Biochemist: The target is a NADAR domain-containing protein from Stanwilliamsviridae: MTNVIAKFDGDNFFLSNFYVSPMVFSGPSYLDGMELTFQTGEAAFQAAKVRSMTEATDPEKMDYLKSVADASTPKKAKDAGRAVKIDLEHWEAIKVKCMREVVFQKFQQNPELRVKLMETGHAMLVEGNTWGDKFWGRCEGKGFNILGAILMEVRGYWLWTAESNRRSFERDMG

The starting design is a 75-residue minibinder: MSEEEEEERNKEITLRILAEDAEFYARMLSSLLKQLRVLVEGGASKEVVEKVFENIEYFYEELEKTLKRFREVAR

Predicted structure:
């Protein structure tokens, strides 16, 4: 029977953006010639707001990126992201794709977490929460659960990749 | 670059972004529809199936808006 993971805690905390999952980002997505490591998906996601700092100078963008990368906790990274001045309309237009990129890199760059993600099989993944987030998760029985949708899509990519490799191996053996 | 050439280049960039967005939303929908199929085949409860439909609703609406915008810009 299909199961449901209704919130990301305990053994499932690795699905949360607050879980320590180092990720390296570089290249033109942020600033040309910069390579930074973010310790959590939350930090990487808040850093993506640099793409919507349309009135900021390059030094201001660099200061923001470094402050988020250097944040000692995901809560501090989130607070930095709440304080930064951005073009909100532009951010709202790109934020789901930014989150998908972050989640993909989390599992691309952390193979042990990738295995755990695939081990969830076909379970429905729901970011259940009590703080009112009905966009990324579900609260009080309502929400789009966009983080859960992204996690299931990324899981599907890795499950498909594993099946494709198995079929290629079997074809070569046969 | 003339103003006319710049306007045409901006239109081409906009259409490329809209096509990329549509592809992204379609990929998310494809994933969620696969999840829906698995749930139905596995006999998932009405409540669980409804959760997947709430996921689908967001991406369906975004895809529809993106395709409509593309056609408007392409005119």

Where do they meet?

Structural biologist: The binder lays two helices across a hydrophobic patch that includes the target's Val96, Ile146, Ala149 and Met152. Around it lie the target's charged Lys97, Arg100, Glu153 and Arg155, and loops carrying His122, Met124, Arg138 and Phe144. All structures and binding effects here are computed, not measured. Each step modifies the template, meaning the best design so far.

Biochemist: What does Q35D/N55D do?

Structural biologist: The binder's Gln35 hydrogen-bonds to the target's Arg155 and His122 backbone and packs on Met152, while Asn55 bonds to the backbone of Phe144 and Asn145. The modelled interface deteriorates. The aspartates form salt bridges with Arg155 and Arg138, but the backbone bonds and Met152 packing disappear. The new charge pairs apparently cannot compensate, though neither change is tested alone.

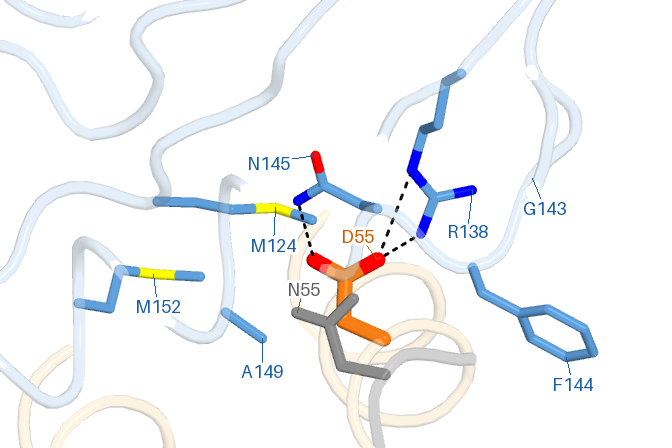
N55D near the target's Arg138, Phe144 and Asn145, with the old side chain gray, the new one orange and target residues blue. These views use one predicted model apiece and draw its polar contacts as dashes; the description keeps to bonds found in a majority of the models.

Biochemist: And N55Q, at that same backbone-bonding asparagine?

Structural biologist: It is predicted to improve binding and becomes the template. Gln55 keeps the bonds to the target's Phe144 and Asn145 backbone. The partners are unchanged, so perhaps the longer side chain reaches them more comfortably.

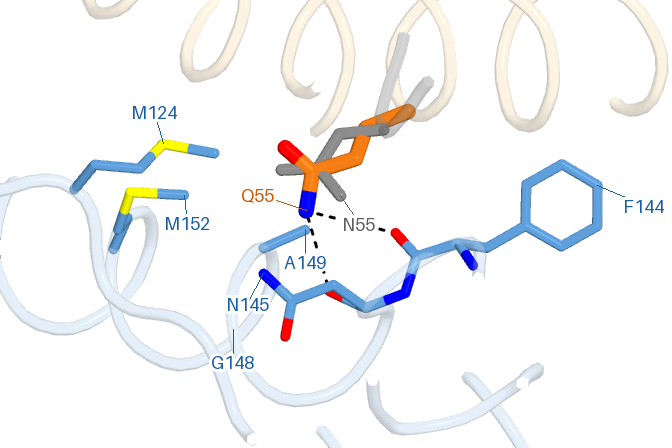
N55Q beside the target's Phe144, Asn145 and Ala149.

Biochemist: What about F24V/Y58F?

Structural biologist: The binder's Phe24 lies against the target's Val96, Lys97 and Arg100, and Tyr58 against Phe135, Phe144 and Ile146. The modelled interface deteriorates sharply. Phe58 retains those neighbours, but Val24 no longer reaches Val96, and the binder's Arg27 loses its salt bridge to Glu153. I suspect the lost bulk at 24, although the missing tyrosine hydroxyl could also matter.

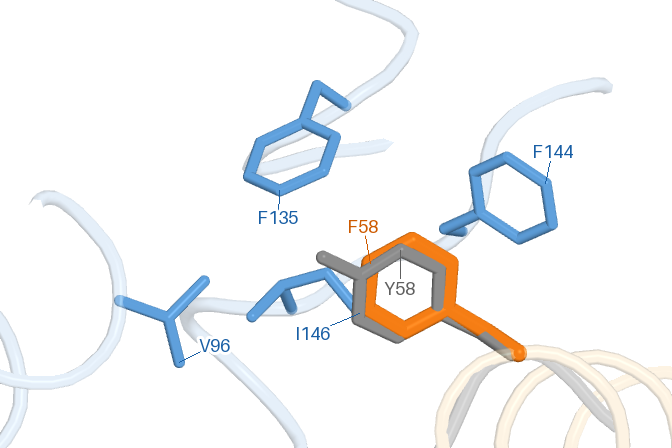
Y58F among the target's Val96, Phe135, Phe144 and Ile146.

Biochemist: How does V49K fare?

Structural biologist: The binder's Val49 has no lasting contact with the target, and predicted binding is essentially unchanged. Lys49 finds no partner either, which probably explains the tolerance. The template stays.

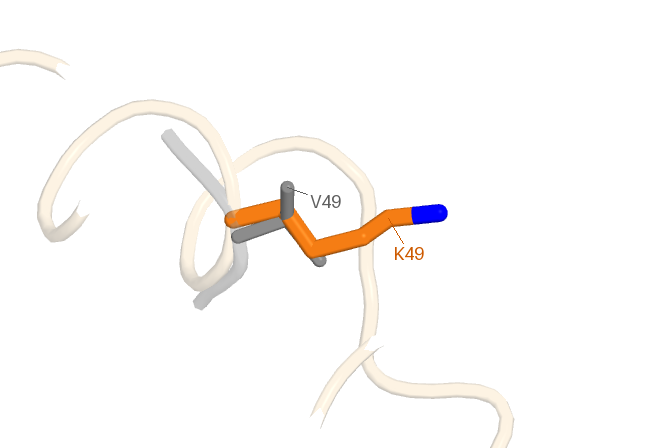
V49K, with no target residue close enough to draw.

Biochemist: What happens with F24P/L32E?

Structural biologist: Phe24 covers the target's Val96, Lys97 and Arg100, while the binder's Leu32 just grazes Ala149. The pair is predicted to impair binding severely. No reliable pose emerges, so I cannot describe new contacts. Proline removes the ring and tends to disrupt helices, and glutamate brings charge to a nonpolar surface. Either could be responsible.

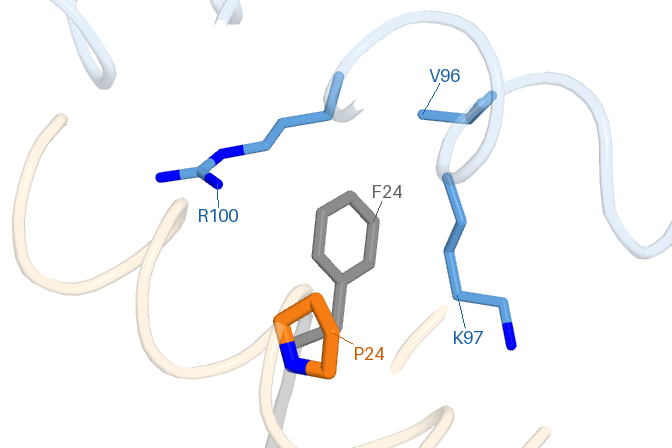
F24P laid onto the earlier pose, near the target's Val96, Lys97 and Arg100.

Biochemist: And V52I/Q55E?

Structural biologist: The binder's Val52 rests on the target's Met124, and Gln55 holds the Phe144 and Asn145 backbone. The modelled interface is about as good as before, so the template stands. Ile52 still touches Met124. Glu55 gives up the backbone bonds but pairs with Arg138, hydrogen-bonds to Asn145 and packs on Phe144 and Ala149. That may be an even trade.

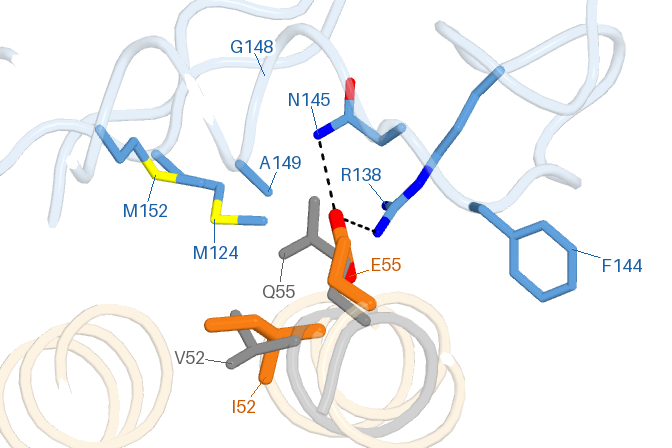
Q55E and V52I near the target's Met124, Arg138, Phe144 and Asn145.

Biochemist: What comes of G42L/E54A?

Structural biologist: The binder's Gly42 brushes the target's Met1 and Thr2, and Glu54 lightly touches Arg138, Gly143 and Phe144. Together the changes are predicted to impair binding. Leu42 makes no stable contact, and Ala54 only skims Phe144. Such faint contacts explain little; leucine might fit poorly at the helix end, where glycine is often useful.

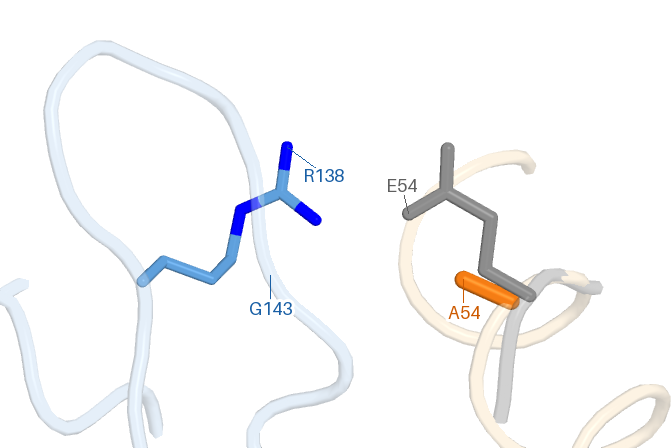
E54A beside the target's Arg138 and Gly143.

Biochemist: What about I13R/D21Y?

Structural biologist: The binder's Ile13 has no steady partner, and Asp21 forms a salt bridge with the target's Lys97. The modelled interface improves, and both changes enter the template. Arg13 also lacks a partner, while Tyr21 packs on Ile94 and Lys97. Elsewhere, the binder's Gln35 and Leu39 gain contact with Met124. A ring against lysine's hydrocarbon stem plausibly outweighs an exposed salt bridge, but Arg13 may contribute indirectly.

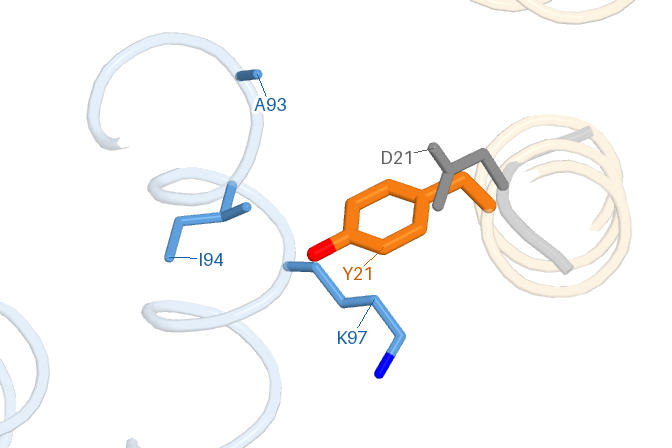
D21Y near the target's Ala93, Ile94 and Lys97.

Biochemist: How does V52Y turn out?

Structural biologist: It replaces the small valine resting on the target's Met124, and the modelled interface deteriorates. Tyr52 packs on Met124 and Met152 and hydrogen-bonds to Arg155 and the His122 backbone. However, the pose shifts: the binder's Tyr21 leaves Ile94 and Lys97, and Phe24 also loses Lys97. The ring seems too large to fit without disturbing distant packing.

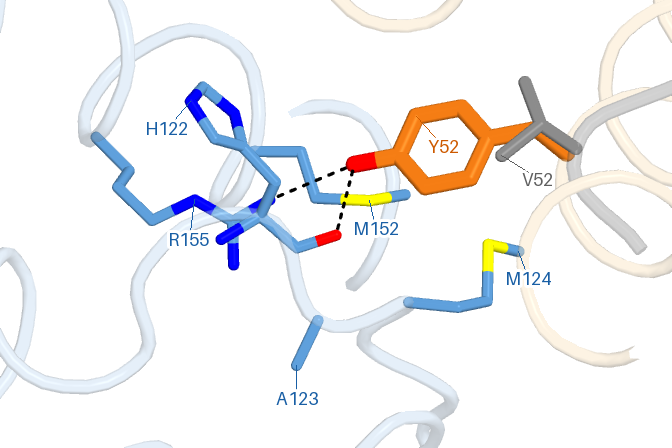
V52Y with the old binder laid onto the new pose, near the target's His122, Met124, Met152 and Arg155.

Biochemist: And V38I/K51I?

Structural biologist: The binder's Val38 touches the target's His122, and Lys51 lies against Arg138, putting positive charges together. This step is predicted to improve binding and gives the new template. Ile38 stays on His122, and Ile51 packs on Met124 and Arg138. The binder's Glu54 now pairs with Arg138, and Val48 contacts Val4 and Met124, though Gln35 leaves Met124. Less repulsion and more nonpolar packing are likely reasons, but the two changes cannot be credited separately.

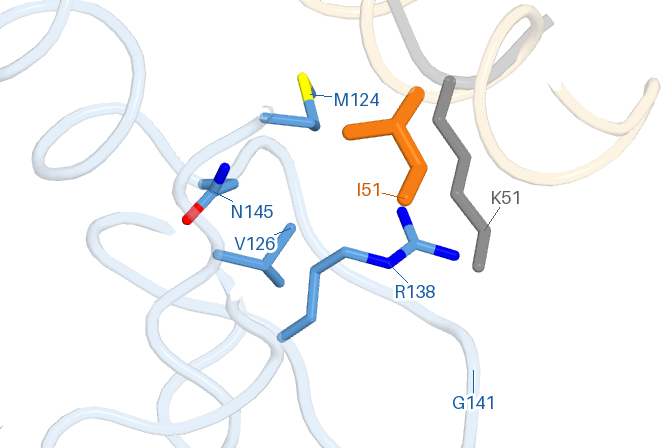
K51I near the target's Met124, Val126 and Arg138.

Biochemist: What does M28R/Y58K do?

Structural biologist: The binder's Met28 covers the target's Ala149, Ile150 and Glu153, and Tyr58 sits among Val96, Phe135, Phe144 and Ile146. The modelled interface deteriorates badly, leaving no trustworthy pose. Burying positive charges on this largely hydrophobic surface is probably too costly, though one change could dominate.

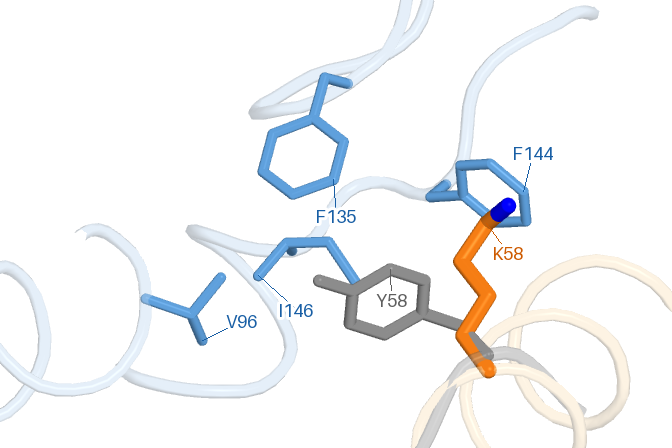
Y58K laid onto the earlier pose, among the target's Val96, Phe135, Phe144 and Ile146.

Biochemist: What about E54Q?

Structural biologist: In this template, Glu54 has a salt bridge to the target's Arg138. Predicted binding holds roughly level, and the change is not kept. Gln54 merely brushes Arg138, Gly143 and Phe144, and the binder's Glu20 loses contact with Lys97. Those salt bridges appear to add little.

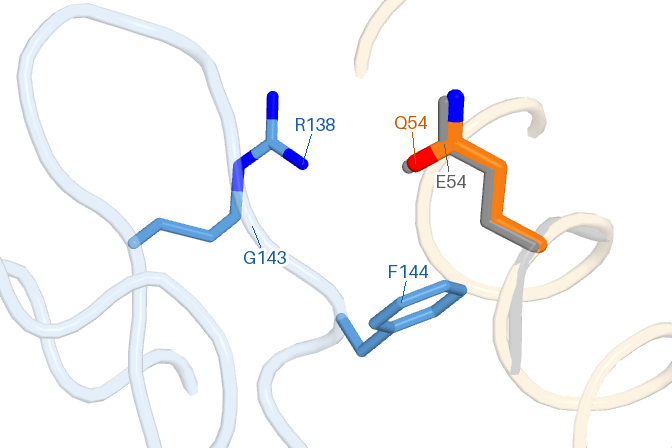
E54Q beside the target's Arg138, Gly143 and Phe144.

Biochemist: And E20Q/M28Q?

Structural biologist: The binder's Glu20 pairs with the target's Lys97, while Met28 packs on Ala149, Ile150 and Glu153. The modelled interface neither improves nor deteriorates appreciably, so the template remains. Gln20 has no steady contact. Gln28 leaves Ala149 and Ile150 but hydrogen-bonds to Glu153, which may offset the lost packing.

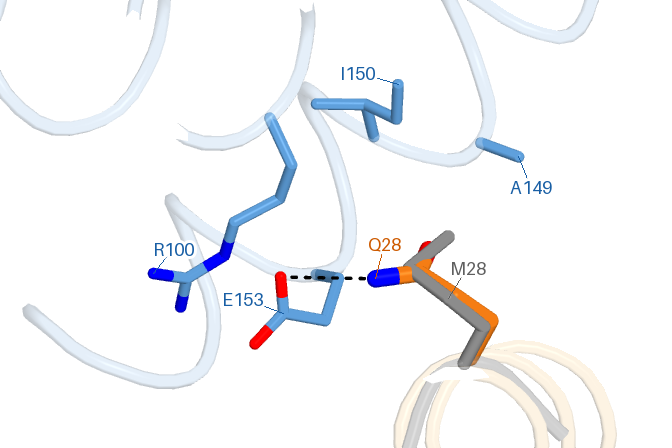
M28Q near the target's Ala149, Ile150 and Glu153.

Biochemist: How does V48T fare?

Structural biologist: The binder's Val48 touches the target's Val4 and Met124. Predicted binding is much the same, and valine stays. The similarly shaped Thr48 keeps Met124 but loses Val4, suggesting that contact is minor.

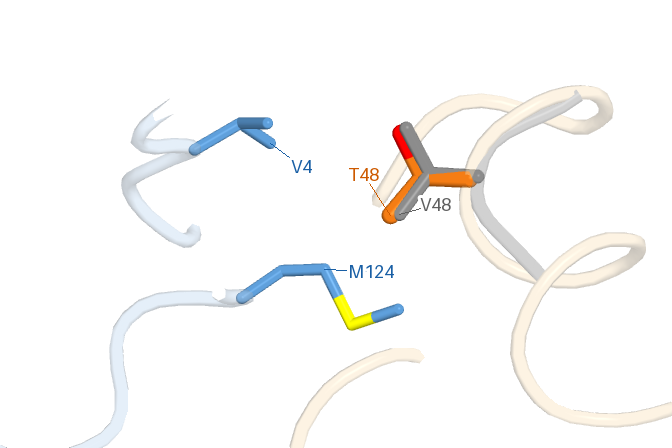
V48T near the target's Val4 and Met124.

Biochemist: And G43W?

Structural biologist: Gly43, in the loop between the binder's helices, scarcely reaches the target's Met1. The modelled interface shows no clear change, and glycine is retained. Trp43 hardly touches Met1 either, so its bulk presumably has little to pack against.

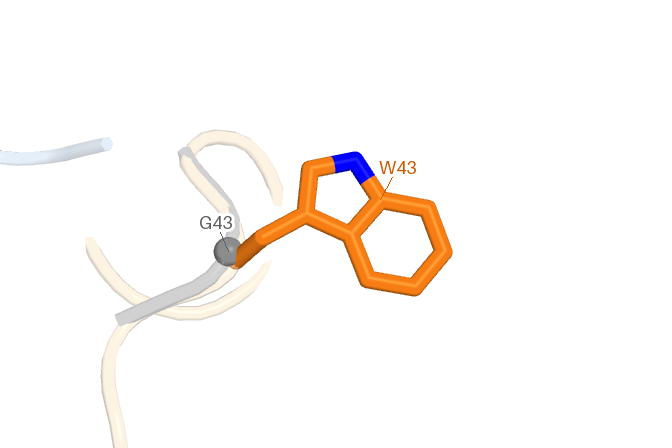
G43W, with no target residue near enough to show.

Biochemist: Which design is best overall?

Structural biologist: The one carrying I13R/D21Y/V38I/K51I/N55Q: MSEEEEEERNKERTLRILAEYAEFYARMLSSLLKQLRILVEGGASKEVVEIVFEQIEYFYEELEKTLKRFREVAR

Its interface is confidently modelled, and it is predicted to bind far better than the starting design.

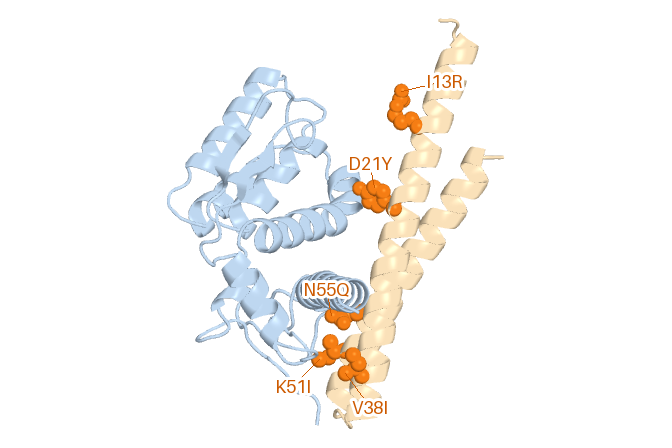
The final complex, with the target pale blue, the binder pale orange and side chains that differ from the start as orange spheres.

Biochemist: So what does this target want from a binder?

Structural biologist: The predictions favor a hydrophobic centre, with the binder's Phe24, Tyr58 and Phe59 around the target's Val96 and Ile146. Met28 covers Ala149 and Ile150, though glutamine seems tolerable there. At the edges, the favored designs have an aromatic ring at 21 against Ile94 and Lys97, and compact nonpolar side chains at 38, 51 and 52 against His122 and Met124. Gln35 and Gln55 hydrogen-bond to the target's loop backbone, and glutamine at 55 is the only gain isolated by a single change.

The predictions argue against a bulky ring at 52 and, less directly because those changes come in pairs, against shrinking Phe24, putting proline in the helix, placing charge on the hydrophobic patch, lysine beside Arg138, or aspartates at 35 and 55. Packing and backbone hydrogen bonds appear to matter more here than added salt bridges.